# Reading an acidic, aromatic surface: an antibody Fv against a DUF6221 family protein

The target is a DUF6221 family protein from Rhodococcus jostii, and the sequence shown may be one domain of it. The binder is an antibody Fv: a heavy variable domain (prefix H:) paired with a light one (prefix L:). Residues without a prefix belong to the target. Numbering runs sequentially along each chain, so it won't match the usual antibody schemes.

Target sequence: MNARDRRNDPPSIIEFLAARIDEDEADATTACAEESPHWLHHIDAGLVRPDTWCLNNGLHEWVADCLTDAGPHIARHDPARTLREVTAKRTILNEYRNLTQTIARDREKNPWFVDDDTYAAEAALRKVVTALAAVYADHPDYDQSWG

Starting binder: VH: QVQLVQSGAEVKKPGSSVKVSCKASGYSIRFMDIHWVRQAPGQGLEWIGYIFLYLGLIEYNQKFKDKATITADESTNTAYMELSSLRSEDTAVYYCARINVLYGYWGQGTLVTVSS VL: DIQMTQSPSTLSASVGDRVTITCSASSSVELLHWYQQKPGKAPKLLIYTASKLASGVPARFSGSGSGTEFTLTISSLQPDDFATYYCHQLGSSPLTFGQGTKVEVK

Here is the predicted structure of the unmutated complex.
């Protein structure tokens, strides 16, 4: 089967979520490539900046110049926090992926090798992965039948 | 502790049908492999088929494919087996059983007698 | 279909005897269970996966074997052990049972 024929297959929930997590990681990494990943909001100035004021070519650089009410939200969702969220989501996804792969291998040997508790665990993790995928429900590849 | 409790004995005429129930308690039938096995008087054990709701699987021994229909109802935690076109050689004790790599728990059995 | 053949079909024994029942499969089997059945009762699991003792089963029962040859042993037969014994393969559909071995009082 050549790769071209598989290009048009819709992604599984695992493939979808992995791709969205990778995108979040890339964006966060880019946002702090030259600067601290920790952001602060200066209430008095209405500005968001890295916690180390980084000088690009000798000038003060701001992350955002924003209305006062948005600053705390922007600063709270800094690259450091995003990368911690990525780690958590990826850990959960990997647990689910590993369990589905184990079930598939054991069933290939014998349909009755997998016990009831293992299937119940898979069902529970599927619900968790489904909830995580809904964070990205605005993405065009999101499958509404998941949620 | 998981228990399987079957419906009571049946006496049937040839050509009729019977539906045997198997109520599970202690665990959800959704995740149980529920098998049906028969034992004719003085004979050994024959596998009829099984149902596994979680994966939507139903499988029959080819010998019983046109004789038995296996279903289950998650809301009542009960599995069923219906036997059609009964003949005198269908007289047997019919068991439901939870069978997998770790388990072999059987219901008490249901005697189905088909009078000639 | 995997055919399971038990030997012997009937065995006369006395309390205290060592009893050995064999089960031969027509092709290799990875999952095999042993059951005890008394008249008018459902089969009771004794041994799962060829060699593991089921919960609540006395230590005098043991199972061994792999591939196509399996053995159930009762080290010292007790009055409660007079029953029919079945082997049961789960390795291939349809699931199949041995024809049974009746252990009766001598």
């Amino acid at each position: 089967m050549n790769a071209r024929d598989r290009r048009n297959d819709p992604p599984s929930i695992i493939e979808f979520l992995a791709a969205r997590i990778d995108e979040d990681e890339a964006d966060a990494t880019t946002a702090c490539a030259e600067e601290s990943p920790h952001w602060l909001h200066h209430i008095d100035a209405g500005l968001v900046r890295p916690d180390t004021w980084c000088l690009n070519n000798g000038l003060h650089e701001w992350v955002a110049d924003c209305l006062t009410d948005a600053g705390p939200h922007i600063a709270r969702h800094d690259p450091a926090r995003t990368l911690r969220e990525v780690t958590a989501k990826r850990t959960i996804l990997n647990e689910y992926r590993n369990l589905t792969q184990t079930i598939a291998r054991d069933r290939e040997k014998n349909p009755w090798f997998v016990d009831d508790d293992t299937y119940a665990a898979e069902a529970a993790l599927r619900k968790v992965v489904t909830a995580l995928a809904a964070v990205y429900a605005d993405h065009p590849d999101y499958d509404q039948s998941w949620g | 502790q998981v228990q399987l409790v079957q419906s009571g004995a049946e006496v049937k005429k040839p050509g009729s049908s019977v539906k045997v129930s198997c109520k599970a308690s202690g665990y959800s039938i959704r995740f149980m492999d529920i098998h049906w096995v028969r034992q004719a008087p003085g004979q050994g054990l024959e596998w009829i088929g099984y149902i596994f709701l979680y994966l939507g699987l139903i499988e029959y021994n080819q010998k019983f494919k046109d004789k038995a229909t296996i279903t289950a109802d998650e809301s009542t935690n009960t599995a069923y087996m219906e036997l059609s076109s009964l003949r005198s050689e269908d007289t047997a004790v019919y068991y439901c059983a939870r069978i997998n790599v770790l388990y072999g728990y059987w219901g008490q059995g249901t005697l189905v007698t088909v009078s000639s | 279909d995997i055919q399971m053949t038990q030997s012997p079909s009937t065995l006369s024994a006395s309390v205290g005897d060592r009893v050995t029942i064999t089960c031969s499969a027509s092709s290799s089997v990875e999952l095999l269970h042993w059951y005890q059945q008394k008249p008018g009762k459902a089969p009771k699991l004794l041994i799962y996966t060829a060699s593991k003792l089921a919960s609540g089963v006395p230590a005098r029962f043991s199972g061994s074997g792999s591939g196509t040859e399996f053995t159930l042993t009762i080290s010292s037969l007790q009055p409660d052990d007079f029953a029919t014994y079945y082997c049961h393969q789960l390795g291939s559909s349809p699931l199949t049972f041995g024809q049974g071995t009746k252990v009766e009082v001598k």

Structures and binding outcomes alike are computed here; none of them has been measured. Each step mutates the working design, meaning the best version so far, and names its mutations before the outcome, so there is room to guess.

## The site and the starting interface

The binding site is mostly helical, with a short loop running through it. At its center sits Trp112, flanked by Pro111 and Phe113. Next comes an acidic stretch, Asp115, Asp116 and Asp117, and beyond it a helical face with Tyr119, Ala120, Glu122 and Ala123. Lys109 and Asn110 lie on the light chain's side.

In the starting model, H:Asp33, H:His35, H:Tyr50 and L:Leu95 surround Trp112. H:Arg98 forms a salt bridge with Asp116, and H:Asn100 hydrogen-bonds to the same residue. H:Phe31, H:Phe52 and H:Tyr54 cover Tyr119, while L:Glu30 and L:Leu31 reach Phe113.

## The Tyr119 face and the light chain edge

The first step is H:F31L, in the first heavy chain loop. H:Phe31 lies against Tyr119, Ala120 and Ala123. The mutation is expected to make little difference, and the working design stays as it was. H:Leu31 keeps only Tyr119, and the binder shifts. H:Arg30 now pairs with Glu122 but also sits near the like-charged Arg126, while H:Tyr27, H:Phe52 and H:Tyr54 each lose a contact. These gains and losses may roughly cancel.

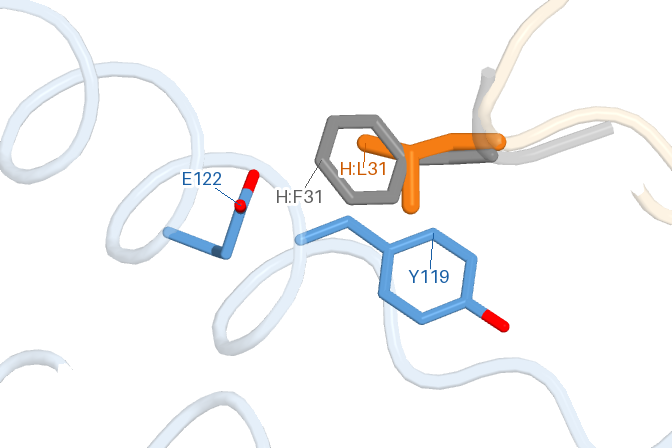
H:F31L, with the old binder laid onto the new pose: old side chain gray, new one orange, and target residues Tyr119 and Glu122 blue. Only one of the repeated predictions is pictured each time, with dashes for its possible hydrogen bonds; the text goes by what most predictions agree on, which may be fewer bonds.

Next comes H:F52Y + L:E30D + L:G91E. H:Phe52 touches Tyr119, L:Glu30 touches Phe113, and L:Gly91 only grazes Asn110. Together the three are expected to hurt, so none is kept. The model offers no dependable placement for the new side chains, so the contacts can't say which mutation is responsible.

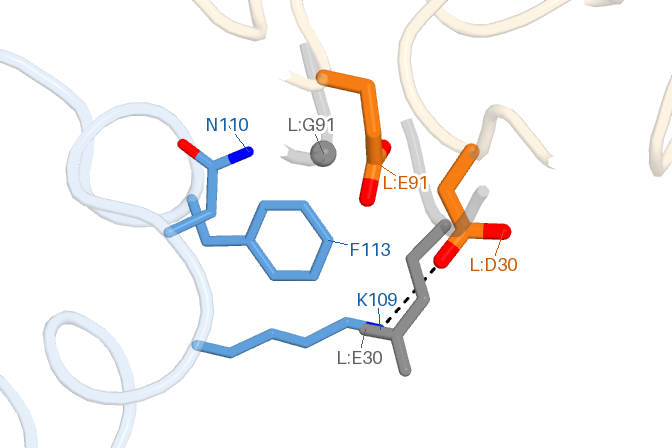
L:G91E and L:E30D, shown with target residues Lys109, Asn110 and Phe113.

## The acidic stretch, Asp115 to Asp117

H:Y103R changes the third heavy chain loop. H:Tyr103 has no lasting contact with the target, though it belongs to the loop that faces the three aspartates. This mutation is expected to help, and H:Arg103 joins the working design. The new side chain forms salt bridges with Asp115, Asp116 and Asp117. A positive charge beside three negative ones is the likely reason, and because the mutation is made alone, the gain can be traced to it.

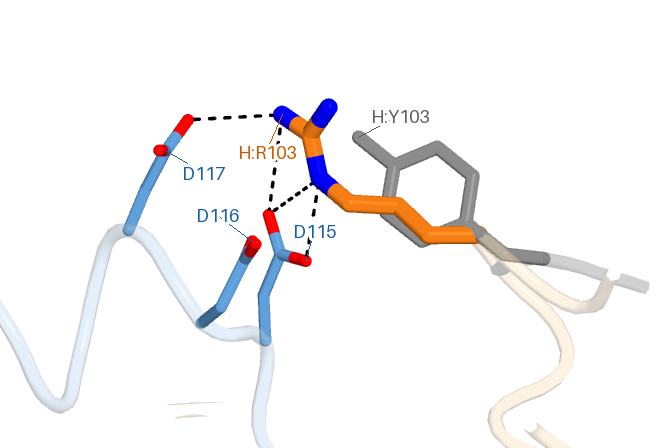
H:Y103R, shown with target residues Asp115, Asp116 and Asp117.

The following step is H:Y27F + H:I99L + L:E30Y. H:Tyr27 sits against Asp116, while H:Ile99 has only a slight contact with Trp112 and L:Glu30 a slight one with Lys109. The combination is expected to hurt badly and is dropped. H:Y27F removes a hydroxyl group near the aspartates, and L:E30Y removes a negative charge near a lysine. Without a trustworthy model of the variant, neither can be singled out.

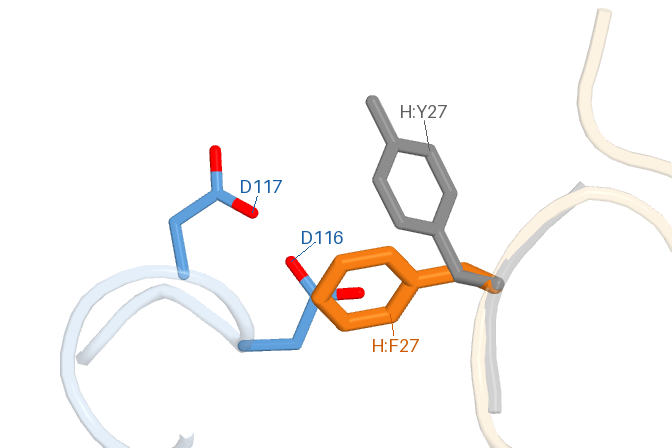
H:Y27F, laid onto the earlier design's pose, with target residues Asp116 and Asp117.

## From Glu122 across to Trp112

H:Y54A tests one side chain in the second heavy chain loop. H:Tyr54 rests against Tyr119, Glu122 and Ala123 and hydrogen-bonds to Glu122. Cutting it back to alanine is expected to hurt badly, and the tyrosine stays. No reliable pose comes with the variant, but alanine has neither the ring nor the hydroxyl, which probably explains the large loss.

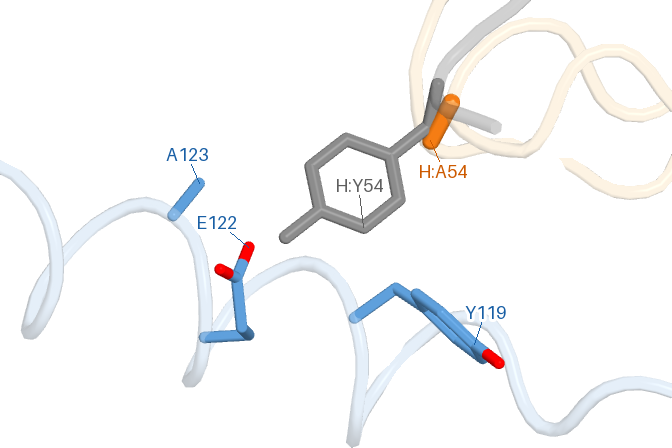
H:Y54A, shown with target residues Tyr119, Glu122 and Ala123.

Then H:D33T + H:I58T + L:S93I. H:Asp33 lies against Trp112, and in the starting model it also sits close to the like-charged Asp116. Neither H:Ile58 nor L:Ser93 has a steady contact. The trio is expected to help a great deal, and all three mutations enter the working design. H:Thr33 now touches Pro111 as well as Trp112, L:Ile93 reaches Trp112, and H:Tyr50, H:Phe52 and H:Leu57 all gain Pro111. There are losses too, including the salt bridge from H:Arg103 to Asp116. Removing a negative charge near the aspartates may contribute, but the three changes are never separated. H:Thr58 still touches nothing.

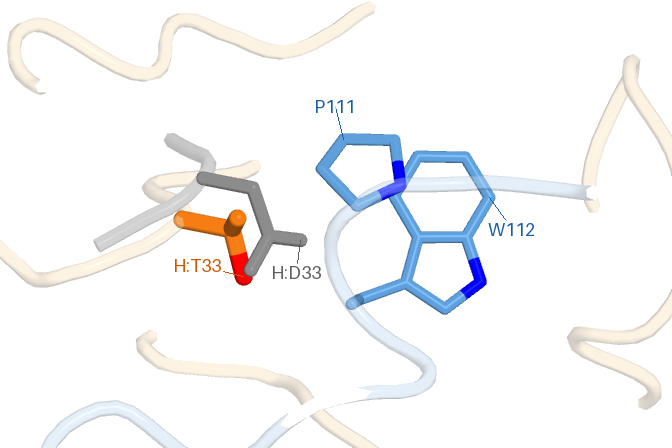
H:D33T, shown with target residues Pro111 and Trp112.

H:Y54N + H:N100T + H:V101G comes next. H:Tyr54 contacts Tyr119 and Ala123 and hydrogen-bonds to Glu122 and Arg126. H:Asn100 lies against Trp112 and Asp115 and hydrogen-bonds to Asp115 and Asp116. H:Val101 covers Phe113 and Val114, and its backbone bonds to that of Trp112. The set is expected to hurt badly, so all three original residues remain. The variant has no dependable pose. All three replacements are smaller or less greasy than what they replace, which may cost contact area, but the blame can't be divided.

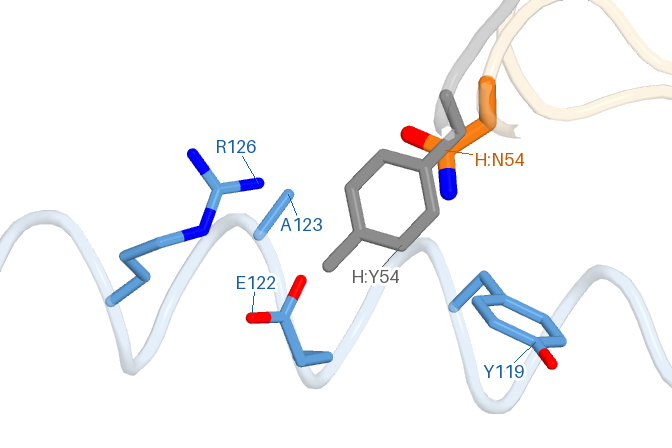
H:Y54N, shown with target residues Tyr119, Glu122, Ala123 and Arg126.

## H:Asn100 and its neighbors over the aspartates

H:R30L + H:H35Q + H:N100V touches three places at once. H:Arg30 sits near the like-charged Arg126, H:His35 lies against Trp112, and H:Asn100 has the contacts just described. A large loss is expected, and nothing is carried forward. H:Leu30 and H:Gln35 make no lasting contact, and H:Val100 only brushes Phe113, Val114 and Asp116. The binder shifts, H:Tyr27 lets go of Asp116 and Asp117, and new hydrogen bonds from H:Thr33 and H:Tyr50 evidently don't make up for it. Valine's side chain can't hydrogen-bond, a plausible part of the cause.

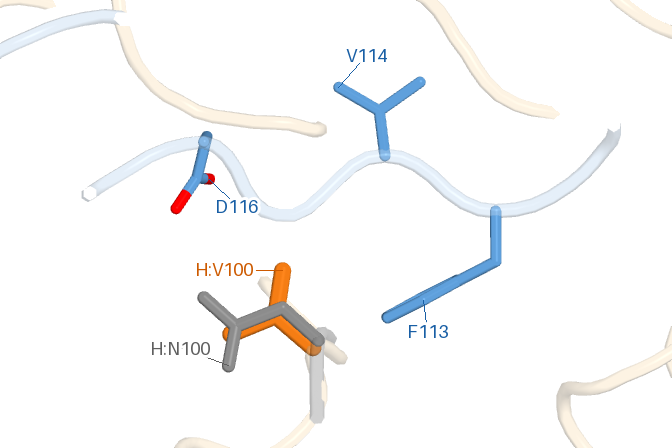
H:N100V, with the old binder laid onto the new pose and target residues Phe113, Val114 and Asp116.

H:N100E takes the same position alone, replacing the asparagine that bonds to Asp115 and Asp116. It is expected to hurt badly, and H:Asn100 stays. The variant's pose can't be trusted, but glutamate brings a negative charge to a place already crowded with them, so repulsion is a reasonable suspicion.

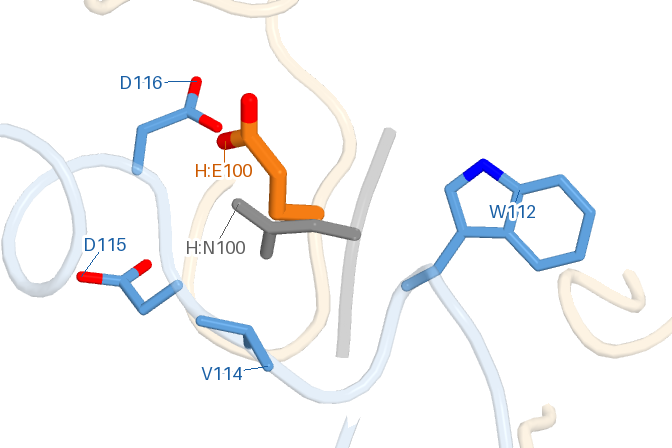
H:N100E, shown with target residues Trp112, Val114, Asp115 and Asp116.

H:N100D is the closer relative: aspartate is nearly the same size as asparagine but negatively charged. The same contacts with Trp112, Asp115 and Asp116 are at stake. Again the mutation is expected to hurt badly, and it is rejected. This time there is a pose to read. H:Asp100 keeps a hydrogen bond to the backbone of Asp116 but sits close to that residue's like charge, and H:Tyr27 loses its bonds to the backbone of Asp116 and Asp117. With size almost unchanged, charge is the likely culprit.

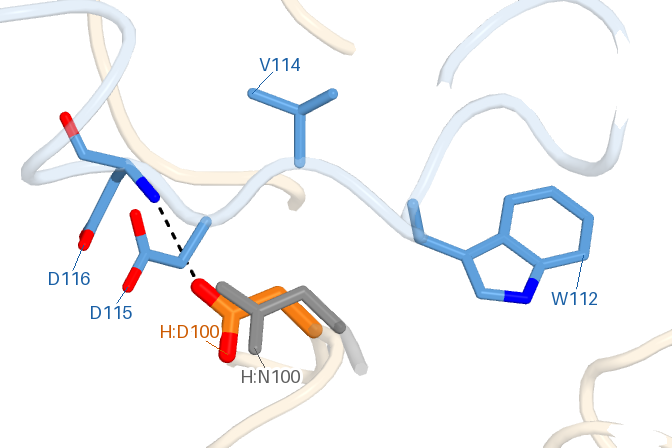
H:N100D, shown with target residues Trp112, Val114, Asp115 and Asp116.

H:R98Y replaces the arginine that forms a salt bridge with Asp116. It is expected to hurt, though less than the changes at H:Asn100, and H:Arg98 remains. H:Tyr98 still touches Asp116 and hydrogen-bonds to it, but a neutral side chain can't restore the salt bridge, which probably accounts for the loss.

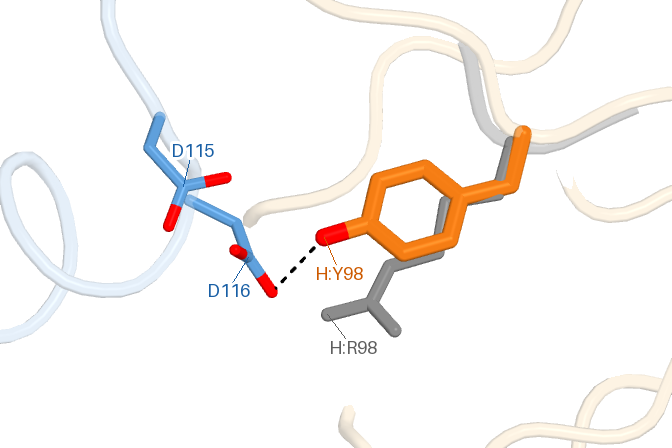
H:R98Y, shown with target residues Asp115 and Asp116.

## The Trp112 patch and the surrounding loops

H:Y50E changes a tyrosine that lies against Pro111 and Trp112. The expected result is a large loss, and the mutation is not kept. H:Glu50 scarcely meets Trp112, the binder shifts, and H:Tyr27 loses its contacts with Asp116 and Asp117. Swapping an aromatic ring for a charged chain suits a tryptophan surface poorly, which is the probable reason.

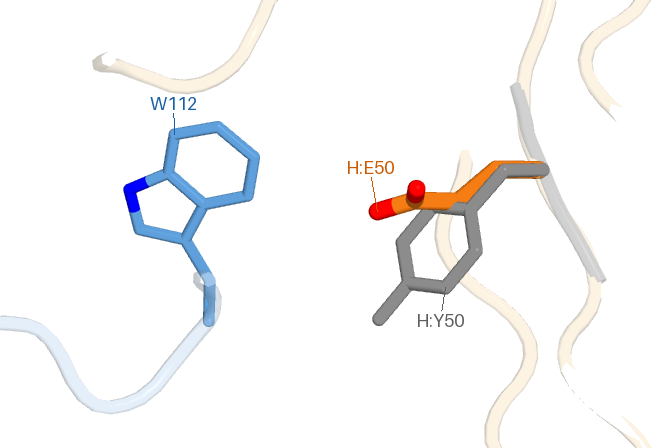
H:Y50E, with the old binder laid onto the new pose and target residue Trp112.

H:R30F + H:F31W + H:R98K follows. H:Arg30 is near Arg126, H:Phe31 touches Asp116, Tyr119, Ala120 and Ala123, and H:Arg98 holds its salt bridge with Asp116. The set is expected to hurt, and the working design is unchanged. Yet H:Trp31 touches the same four residues, and H:Lys98 keeps the salt bridge. H:Tyr27 does lose hydrogen bonds to the backbone of Asp116 and Asp117, but the contacts give no clear explanation.

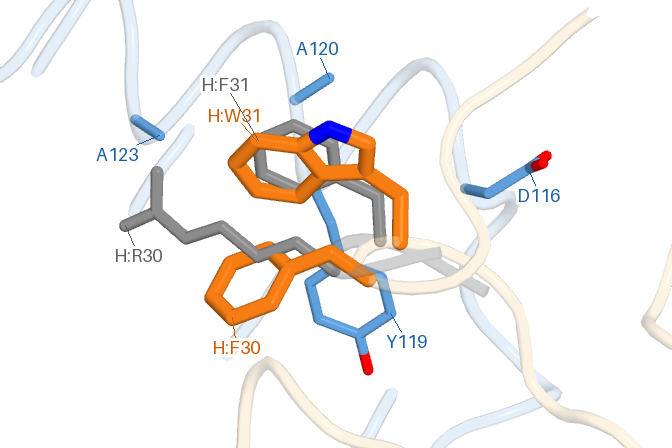
H:F31W and H:R30F, shown with target residues Asp116, Tyr119, Ala120 and Ala123.

In H:F52L + H:Y54I + L:G91L, H:Phe52 starts against Pro111 and Tyr119, H:Tyr54 has its contacts with Tyr119, Ala123, Glu122 and Arg126, and L:Gly91 hydrogen-bonds to Asn110 through its backbone. The combination is expected to hurt and is set aside. H:Leu52 and H:Ile54 keep only Tyr119, while L:Leu91 retains the backbone bond. Isoleucine can't replace tyrosine's hydrogen bonds, a likely contributor among three changes.

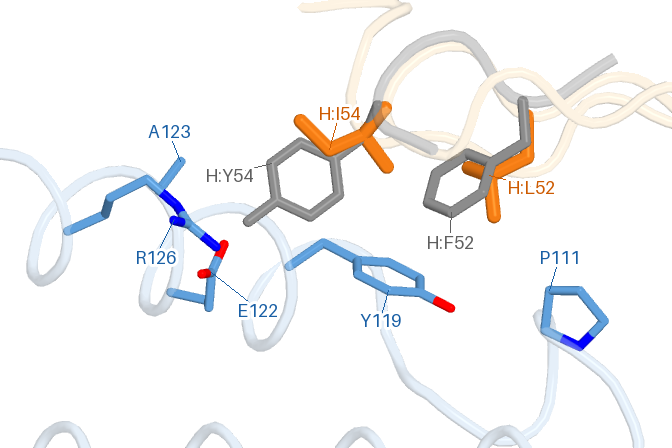
H:Y54I and H:F52L, shown with target residues Pro111, Tyr119, Glu122, Ala123 and Arg126.

L:L31M is a gentle swap in the first light chain loop, where L:Leu31 covers Phe113. It is expected to be neutral, so L:Leu31 stays. L:Met31 covers Phe113 too, though the neighboring L:Glu30 loses its salt bridge with Lys109. Both side chains are nonpolar and similar in size, which fits the result.

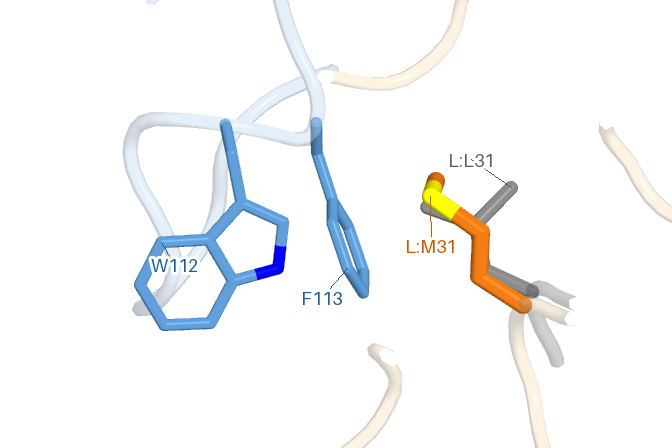
L:L31M, shown with target residues Trp112 and Phe113.

H:R30Y + H:R98V + L:S92V returns to two arginines, H:Arg30 near Arg126 and H:Arg98 paired with Asp116, and adds L:Ser92, which just meets Asn110. This too is expected to hurt, and the working design stands. H:Tyr30 and H:Val98 have no lasting contact, and L:Val92 is no closer than before. H:Arg103 regains a salt bridge with Asp116, but that doesn't rescue the variant. Losing the charge at H:98 is a likely factor, though not an isolated one.

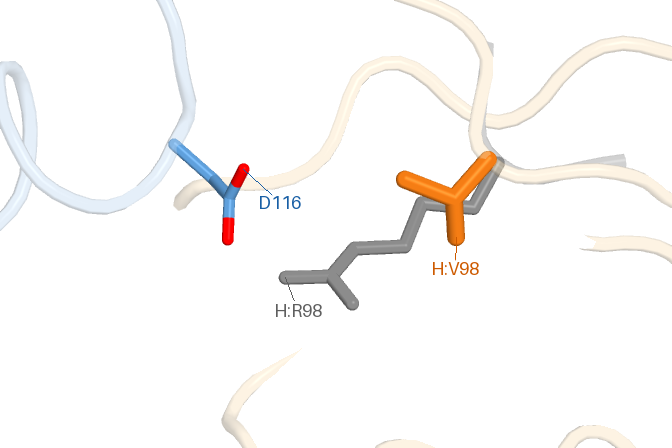
H:R98V, shown with target residue Asp116.

## The final design

The overall best is the start plus H:Y103R, H:D33T, H:I58T and L:S93I. It is expected to bind far better than the start, with moderate confidence in its modeled interface.

Final binder: VH: QVQLVQSGAEVKKPGSSVKVSCKASGYSIRFMTIHWVRQAPGQGLEWIGYIFLYLGLTEYNQKFKDKATITADESTNTAYMELSSLRSEDTAVYYCARINVLRGYWGQGTLVTVSS VL: DIQMTQSPSTLSASVGDRVTITCSASSSVELLHWYQQKPGKAPKLLIYTASKLASGVPARFSGSGSGTEFTLTISSLQPDDFATYYCHQLGSIPLTFGQGTKVEVK

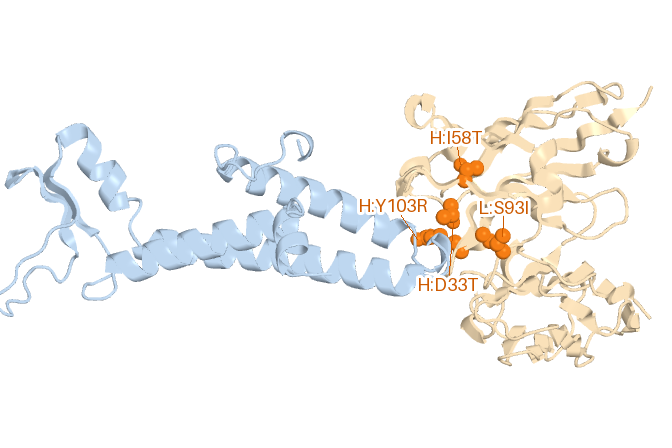
The whole final complex, with the target pale blue, the binder pale orange, and the side chains that differ from the start as orange spheres.

## What this target wants from a binder

The predictions favor positive charge facing Asp115 to Asp117. H:Arg103 earns its place in a mutation made alone, and H:Arg98 is worth keeping: tyrosine alone is worse there, while lysine and valine fall short only in company.

H:100 wants asparagine, a neutral side chain that can hydrogen-bond. Aspartate and glutamate each do great harm alone; threonine and valine appear only in failing groups.

Around Trp112 and Pro111, the model favors an aromatic at H:50, where glutamate fails alone. H:Thr33 and L:Ile93 look favorable, but they arrived together with H:Thr58, so their shares are unknown.

Toward Tyr119 and Glu122, H:54 wants tyrosine, with both its ring and its hydroxyl. Alanine alone is very costly, and asparagine and isoleucine do poorly in groups. H:31 and L:31 seem more forgiving, since a nonpolar swap at each is neutral, although H:F31L was tried only in the starting design.

Above all, avoid adding negative charge near the aspartates. An acidic residue may still suit the light chain's edge, where L:Glu30 can pair with Lys109.